The target was large ribosomal subunit protein uL29 from Thioalkalivibrio sulfidiphilus: MKASELREKNNEELKKELLELLREQFGLRMQRGAGQLARPDRFSKIRKDIARIKTVMNERSVAGE

The starting nanobody, numbered sequentially along the chain: QVQLVESGGGLVQVGGSLRLSCVVSGSISNLGIMGWYRQAPGKRREMVADIYRLGSTDYAGSVKGRFTISRDNAKKTSYLQMNNVKPEDTGVYYCRLDTLPGYWGQGTQVTVSS

In silico complex, binder last:
């Protein structure tokens, strides 16, 4: 998802999406620790999505809290 | 209890189209990465497509450009649109939630005939 599509969401929606992505990242970490992670490229995709949300949220915090 | 129910399988002619659905029921709030896998007789179950929460996708090379995965988080459903099907697409198609624990559906048969 591009940052422009994320900018259409309000801060409450972005916080909800961030929390869900952090839960998914935690789930992948647990799978990896148990030797069950079949697709290691999934970390890269989830990490990029988290970073995109954080970037949009930081832009708004700087601009006007 | 969490259940995954596939539907939309059946007989389809070469070059035709078919749409599979997977509905998730039960007490689960985060569906994780949703996927579709398939297994032909005598072969290993193979990944067909994955879809991430924000809509990013991965496809097996053999289906890229012909199949499209999508998801509706509000309906707890994933879809696999199969276009321009080939005989090698024949097999049992399973949906999956890549959660902890992970979940599999029971599978739906897709048969491509000339």
């Amino acid at each position: 998802m591009k940052a422009s599509e994320l900018r259409e969401k309000n801060n409450e929606e972005l916080k909800k999406e961030l929390l869900e992505l952090l839960r998914e990242q935690f789930g992948l970490r647990m799978q990896r620790g148990a030797g069950q992670l079949a697709r290691p490229d999934r970390f890269s995709k989830i990490r990029k999505d988290i970073a995109r949300i954080k970037t949009v949220m930081n832009e708004r915090s700087v601009a006007g809290e | 209890q969490v259940q995954l129910v596939e539907s939309g399988g059946g007989l389809v002619q070469v070059g035709g189209s078919l749409r599979l659905s997977c509905v998730v029921s039960g007490s689960i709030s985060n569906l994780g990465i949703m996927g579709w896998y398939r297994q032909a007789p005598g072969k290993r179950r193979e990944m067909v497509a994955d879809i991430y929460r924000l809509g990013s996708t991965d496809y097996a090379g053999s289906v890229k450009g012909r199949f499209t995965i999508s998801r509706d988080n509000a309906k707890k459903t994933s879809y696999l649109q199969m276009n321009n099907v080939k005989p090698e697409d024949t097999g049992v198609y399973y949906c999956r939630l890549d959660t902890l624990p992970g979940y599999w559906g029971q599978g739906t048969q897709v048969t491509v005939s000339s």

Every structure here was predicted, and every verdict on binding was computed from those models rather than measured.

Round 1 made Ser29Phe and Asn30Ser in CDR1 and Pro101Gly in CDR3. The starting nanobody had no reliable placement on the target, so the old residues had no assignable contacts. The predicted effect was positive, and this became the running best. Binder Phe29 rested against target Arg23, Ser30 grazed target Glu20, Arg23 and Glu24, and Gly101 grazed target Gln31. An aromatic ring can lie along an arginine side chain, which may have helped, though no swap was tested alone.

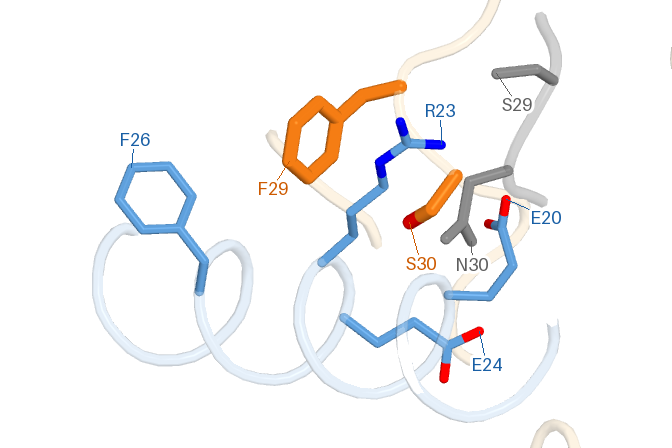
Asn30Ser and Ser29Phe, with old side chains gray, new ones orange, and target Glu20, Arg23, Glu24 and Phe26 blue. Dashes in these pictures mark polar contacts in a single prediction; some don't hold up in repeat predictions, and the text doesn't count them.

Round 2 combined Phe29Asp with Leu54Val and Gly55Val in CDR2. Phe29 had lain against target Arg23. Leu54 had nestled among target Met1, Leu21, Asp49 and Ile53, sharing a backbone hydrogen bond with that methionine, which Gly55 also brushed. The set was predicted to be very damaging and was dropped. No dependable pose remained, perhaps because aspartate lacks the ring's surface and valine reaches less deeply into a mostly hydrophobic patch.

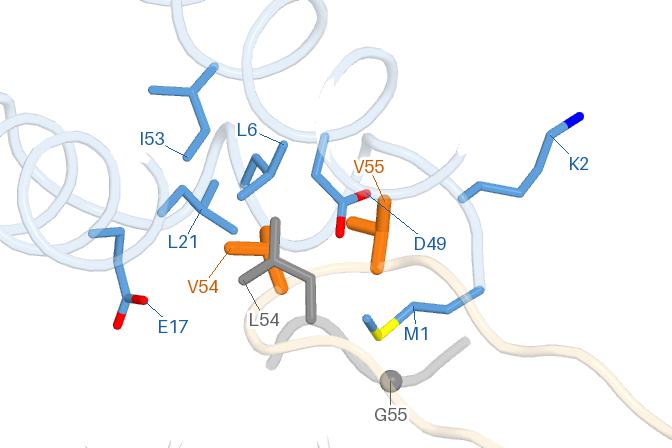
Leu54Val and Gly55Val beside target Met1, Leu21, Asp49 and Ile53.

Round 3 tried Leu31Phe, Ser56Thr and Arg96Gln, one in each CDR. Ser56 had skimmed target Lys45, while the other two had no consistent partner. This variant was a better predicted binder and became the running best. Gln96 hydrogen-bonded to target Arg42, Phe31 brushed target Glu20, and Thr56 lightly met target Met1, Lys45, Asp49 and Arg52. Elsewhere, binder Ser30 settled against target Arg23 and binder Ile33 against target Glu24 and Ile46, while binder Thr57 lost a backbone hydrogen bond to target Lys45. Replacing a positive charge near target Arg42 with a neutral hydrogen-bond partner plausibly contributed.

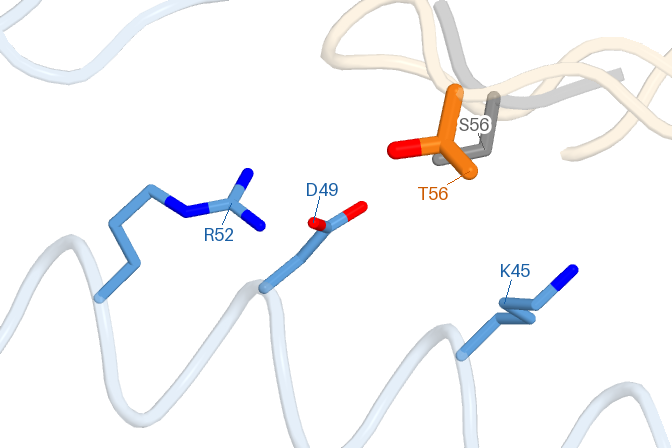
Ser56Thr with target Lys45, Asp49 and Arg52.

Round 4 paired Phe31Lys with Leu54Phe, changing the light contact with target Glu20 and the leucine seated against target Leu21 and Ile53. The result was expected to be a much weaker binder and was discarded. It could not be placed with confidence. A rigid ring may fit poorly in the leucine's space, although the lysine could share the blame.

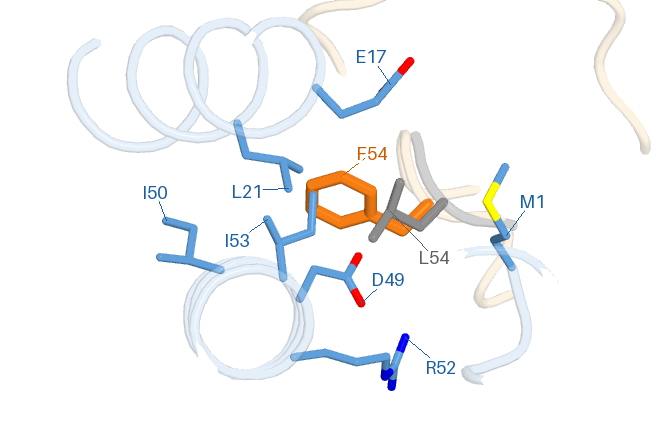
Leu54Phe laid onto the earlier design's pose, near target Met1, Leu21, Asp49 and Ile53.

Round 5 made a single CDR2 swap, Arg53Leu. The arginine had formed a salt bridge with target Glu17 and leaned on target Glu20 and Leu21. The swap was predicted to improve binding and was kept. Leu53 packed against all three residues, while target Glu24 gained packing from binder Ser30 and a hydrogen bond from the backbone of binder Gly32. Exposed salt bridges are often worth little, and leucine probably suited target Leu21 and the glutamates' carbon stems while letting CDR1 settle closer.

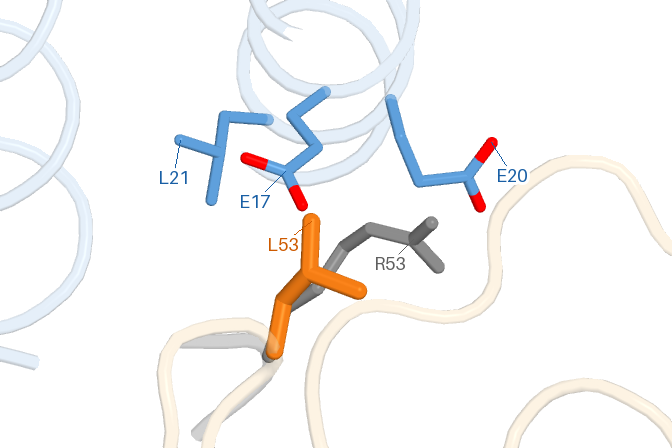
Arg53Leu with target Glu17, Glu20 and Leu21.

Round 6 brought Ser30Phe, Leu54His and Gly101Pro. Ser30 had sat against target Arg23 and Glu24, hydrogen-bonding to the latter. Leu54 had contacted target Met1, Glu17, Leu21, Asp49 and Ile53, and Gly101 had just reached target Gln31. The predicted effect was strongly negative, so the running best stood. No convincing complex emerged. Phenylalanine cannot replace the serine hydroxyl, histidine is rather polar for the leucine's site, and proline restricts the backbone; any of these could have mattered.

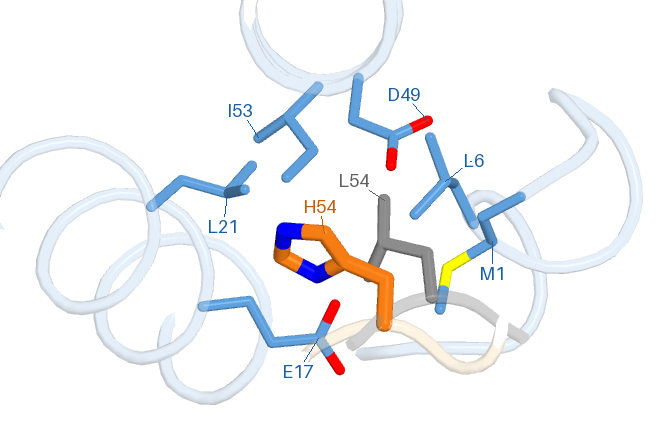
Leu54His among target Met1, Leu6, Glu17, Leu21, Asp49 and Ile53.

Round 7 tested Gly35Asp, Tyr52Gln and Leu54Asp. Gly35 had grazed target Arg42, Tyr52 in CDR2 had lain across target Arg42, Lys45 and Ile46, and Leu54 had occupied its hydrophobic patch. This was a far poorer predicted binder and was set aside. Its placement was uncertain, but burying a carboxylate and giving up tyrosine's broad face would both likely be costly.

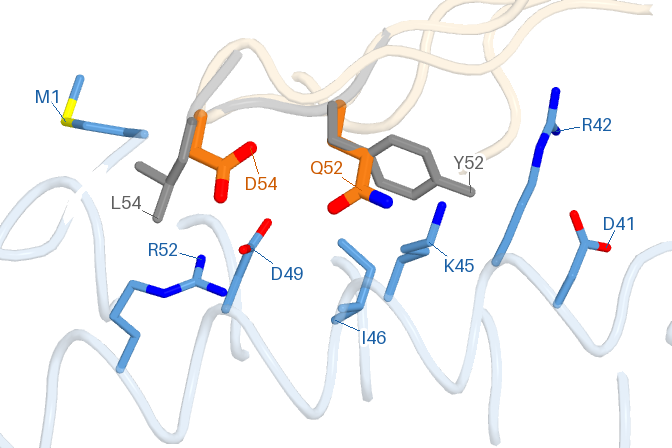
Tyr52Gln and Leu54Asp overlaid on the earlier design's pose, with target Met1, Arg42, Lys45, Ile46 and Asp49.

Round 8 introduced Ser30Gly, Gly35Arg and Leu53Ser. Ser30 had hydrogen-bonded to target Glu24, Gly35 had bordered target Arg42, and Leu53 had covered target Glu17, Glu20 and Leu21. The swaps were predicted to impair binding severely, and none was kept. The model found no reliable pose. Trimming two side chains presumably removed useful contacts, and the added arginine may have repelled target Arg42.

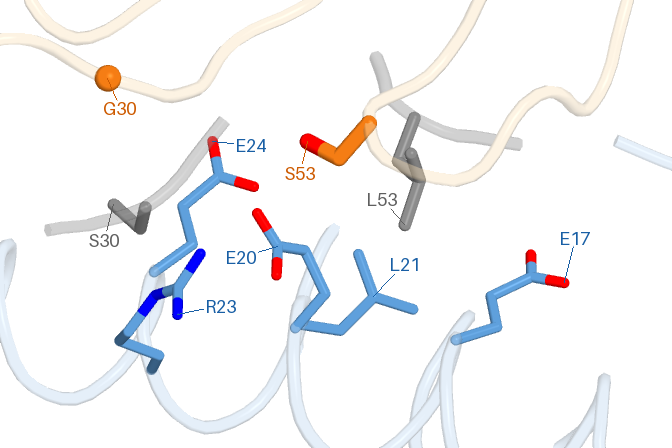
Leu53Ser and Ser30Gly with target Glu17, Glu20, Leu21, Arg23 and Glu24.

Round 9 changed three CDR2 neighbours through Tyr52Lys, Leu53Met and Leu54Tyr. Between them, the originals had covered a surface including target Leu21, Arg42, Lys45, Ile46 and Ile53. The combination was predicted to be highly damaging and was dropped. There was no trustworthy pose to inspect, though lysine beside two basic target residues and a bulky tyrosine at binder position 54 were both plausible causes.

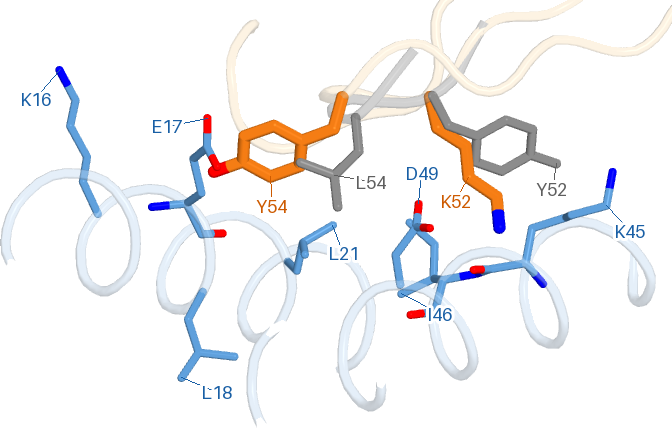
Leu54Tyr and Tyr52Lys superimposed on the earlier design's pose, with target Glu17, Leu21, Lys45, Ile46 and Asp49.

Round 10 joined Leu54Phe to Asp98Lys in CDR3. Leu54 had filled its usual site, and Asp98 had made a salt bridge with target Arg42 and a hydrogen bond to target Gln31, despite lying near the like charge of target Glu24. A much weaker binder was expected, leaving the running best unchanged. The complex was again poorly defined. Lysine might have suited target Glu24 but would oppose target Arg42, and phenylalanine at binder position 54 was already suspect.

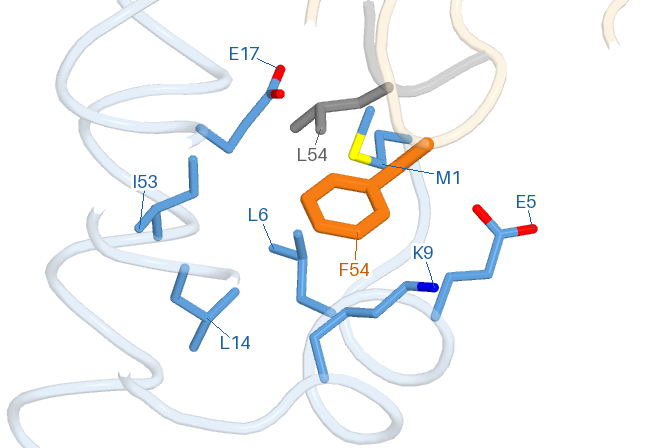
Leu54Phe with target Met1, Leu6, Leu14, Glu17 and Ile53.

Round 11 tried Leu100Trp alone, at a CDR3 residue that had rested on target Phe26. The predicted effect was strongly negative, so leucine stayed. Trp100 packed against target Phe26 and Gly27 and hydrogen-bonded to the backbone of target Arg23. However, binder Phe29 lost its contact with target Phe26, and binder Ser30 lost both its packing and its hydrogen bond with target Glu24. The large indole apparently won its contacts at the expense of CDR1.

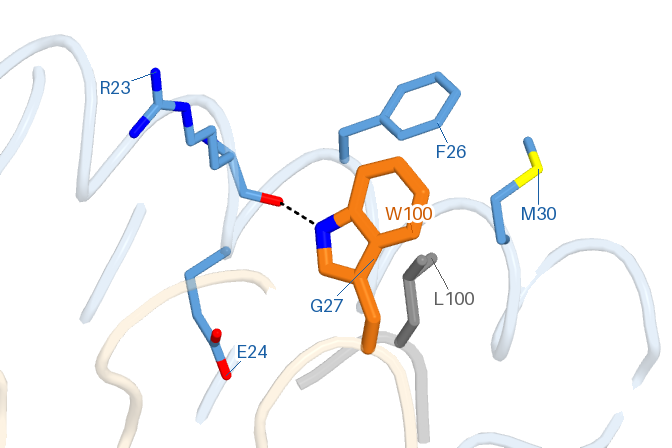
Leu100Trp with target Arg23, Glu24, Phe26, Gly27 and Met30.

Round 12 made Phe29Leu, Ile33Arg and Tyr52Phe. Phe29 had packed against target Arg23 and Phe26, with a backbone hydrogen bond to that arginine. Ile33 had contacted target Glu24, Arg42 and Ile46, sharing the latter two with binder Tyr52. The variant was a far poorer predicted binder and was rejected. It lacked a credible pose. Arginine beside target Arg42 and Ile46 looked the harshest change, but the two conservative swaps could not be cleared.

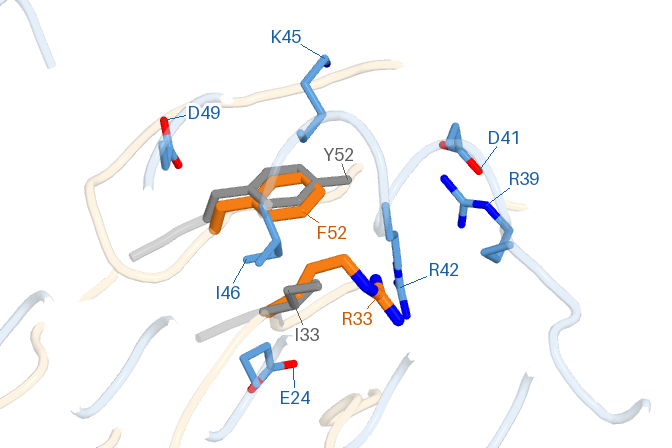
Tyr52Phe and Ile33Arg laid onto the earlier design's pose, with target Glu24, Arg42, Lys45 and Ile46.

Round 13 combined Phe31Ser and Gln96Asn. The backbone of Phe31 had hydrogen-bonded to target Glu20, and Gln96 had bonded to target Arg42. The pair was predicted to impair binding greatly and was not retained. No firm placement survived. Asparagine may have been too short to reach, or the lost ring may have supported the shape of CDR1.

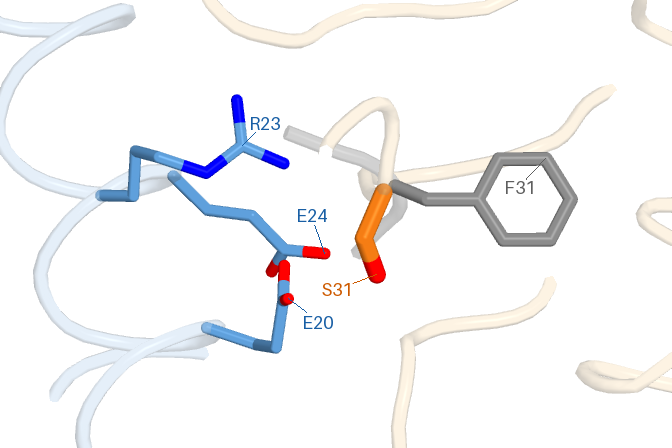
Phe31Ser with target Glu20, Arg23 and Glu24.

Round 14 tested Gly32Ser and Leu100Val. Gly32 had made a backbone hydrogen bond to target Glu24, while Leu100 had touched target Phe26. These swaps were predicted to be very damaging, and the running best held. With no reliable pose, the cause was unclear, though even a small side chain could have crowded the glycine's close approach.

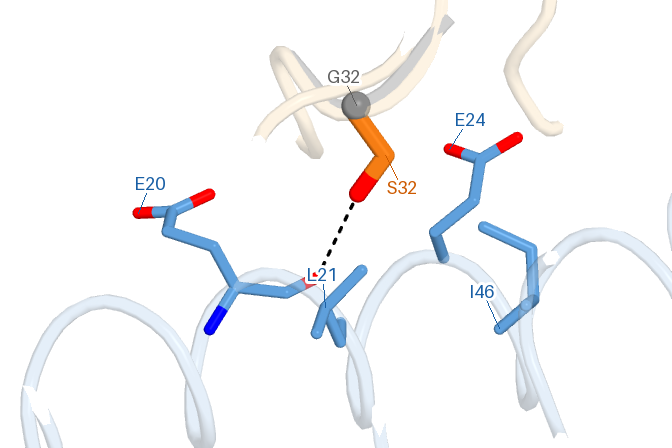
Gly32Ser with target Glu20, Leu21, Glu24 and Ile46.

Round 15 made Thr99Ser and Leu100Ala in CDR3. Thr99 had no regular target partner, and Leu100 had leaned on target Phe26. The pair was predicted to be advantageous and entered the running best. Ser99 likewise had no steady contact, and Ala100 only skimmed target Gly27 and Gln31. Binder Phe31 gained packing against target Glu20, while binder Asp98 lost its salt bridge to target Arg42. These contacts did not clearly explain the gain. Alanine may have left CDR1 more room, but smaller was not automatically better, since valine had fared badly alongside Gly32Ser.

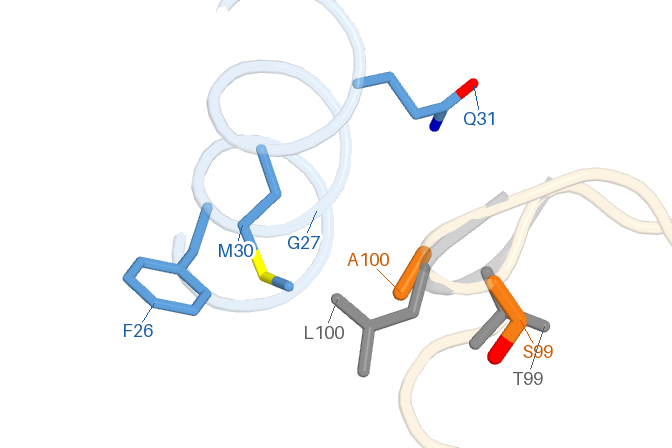
Leu100Ala and Thr99Ser with target Phe26, Gly27, Met30 and Gln31.

Round 16 paired Phe29Asp with Leu53Tyr. Phe29 had covered target Arg23 and Phe26, and Leu53 had covered target Glu17, Glu20 and Leu21. This design was expected to be a much weaker binder and was dropped. It had no dependable pose. Aspartate probably could not replace the aromatic packing, and tyrosine may have been too large for the leucine's place.

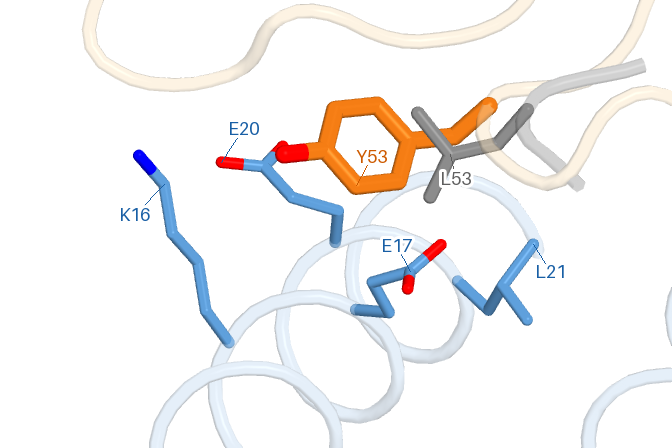
Leu53Tyr with target Lys16, Glu17, Glu20 and Leu21.

Round 17 introduced Phe29Glu, Ile33Tyr and Gln96Trp. Phe29 had rested on target Arg23 and Phe26, Ile33 on target Glu24, Arg42 and Ile46, and Gln96 had hydrogen-bonded to target Arg42. The predicted effect was sharply negative, and nothing was carried forward. The binder could not be positioned reliably. Two large rings may have crowded target Arg42, while glutamate removed a hydrophobic face from CDR1.

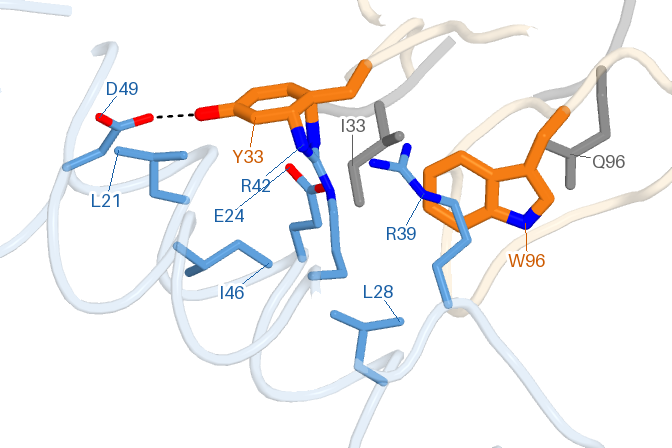
Ile33Tyr and Gln96Trp with target Glu24, Leu28, Arg39, Arg42 and Ile46.

The best design overall came from round 15 and was a far better predicted binder than the start, with a confidently modelled interface. It carried Ser29Phe, Asn30Ser, Leu31Phe, Arg53Leu, Ser56Thr, Arg96Gln, Thr99Ser, Leu100Ala and Pro101Gly.

Its sequence: QVQLVESGGGLVQVGGSLRLSCVVSGSIFSFGIMGWYRQAPGKRREMVADIYLLGTTDYAGSVKGRFTISRDNAKKTSYLQMNNVKPEDTGVYYCQLDSAGGYWGQGTQVTVSS

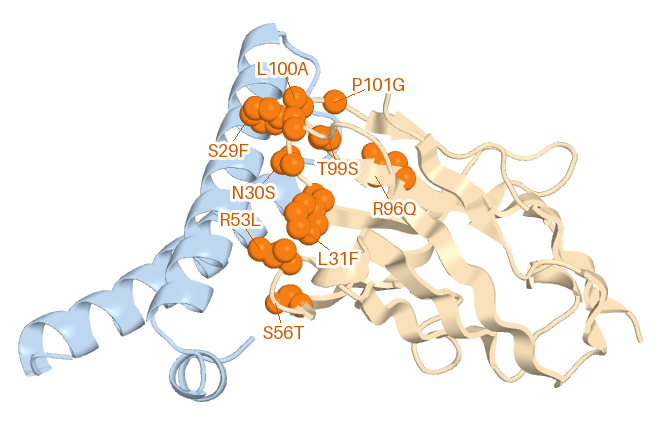
The whole final complex, with the target pale blue, the binder pale orange and side chains that differ from the start as orange spheres.

Against this target, the predictions favored a largely hydrophobic CDR2. That meant binder Tyr52 across target Arg42, Lys45 and Ile46, binder Leu53 over target Glu17, Glu20 and Leu21, and binder Leu54 among target Leu6, Leu21 and Ile53. In CDR1 they favored an aromatic residue at 29 for target Arg23 and Phe26, phenylalanine at 31 against target Glu20, small residues at 30 and 32 hydrogen-bonding to target Glu24, and isoleucine at 33 against target Ile46. Only Arg53Leu was isolated as an improvement.

Polar contacts completed the modelled interface. Binder Gln96 bonded to target Arg42, binder Asp98 to target Gln31, and binder Thr56 to the backbone of target Met1. Among positions never varied, binder Asp50 formed salt bridges with target Arg39 and Arg42, binder Asp58 paired with target Lys45, and the binder's framework Tyr37 and Met47 met target Arg39.

The predictions argued against tryptophan at binder position 100, where the best design had alanine. They also disfavored every variant that replaced binder Phe29, Ile33, Gly35, Tyr52 or Leu54, although those swaps always came with others. The pattern suggested preserving this packing and keeping extra bulk and positive charge away from target Arg42.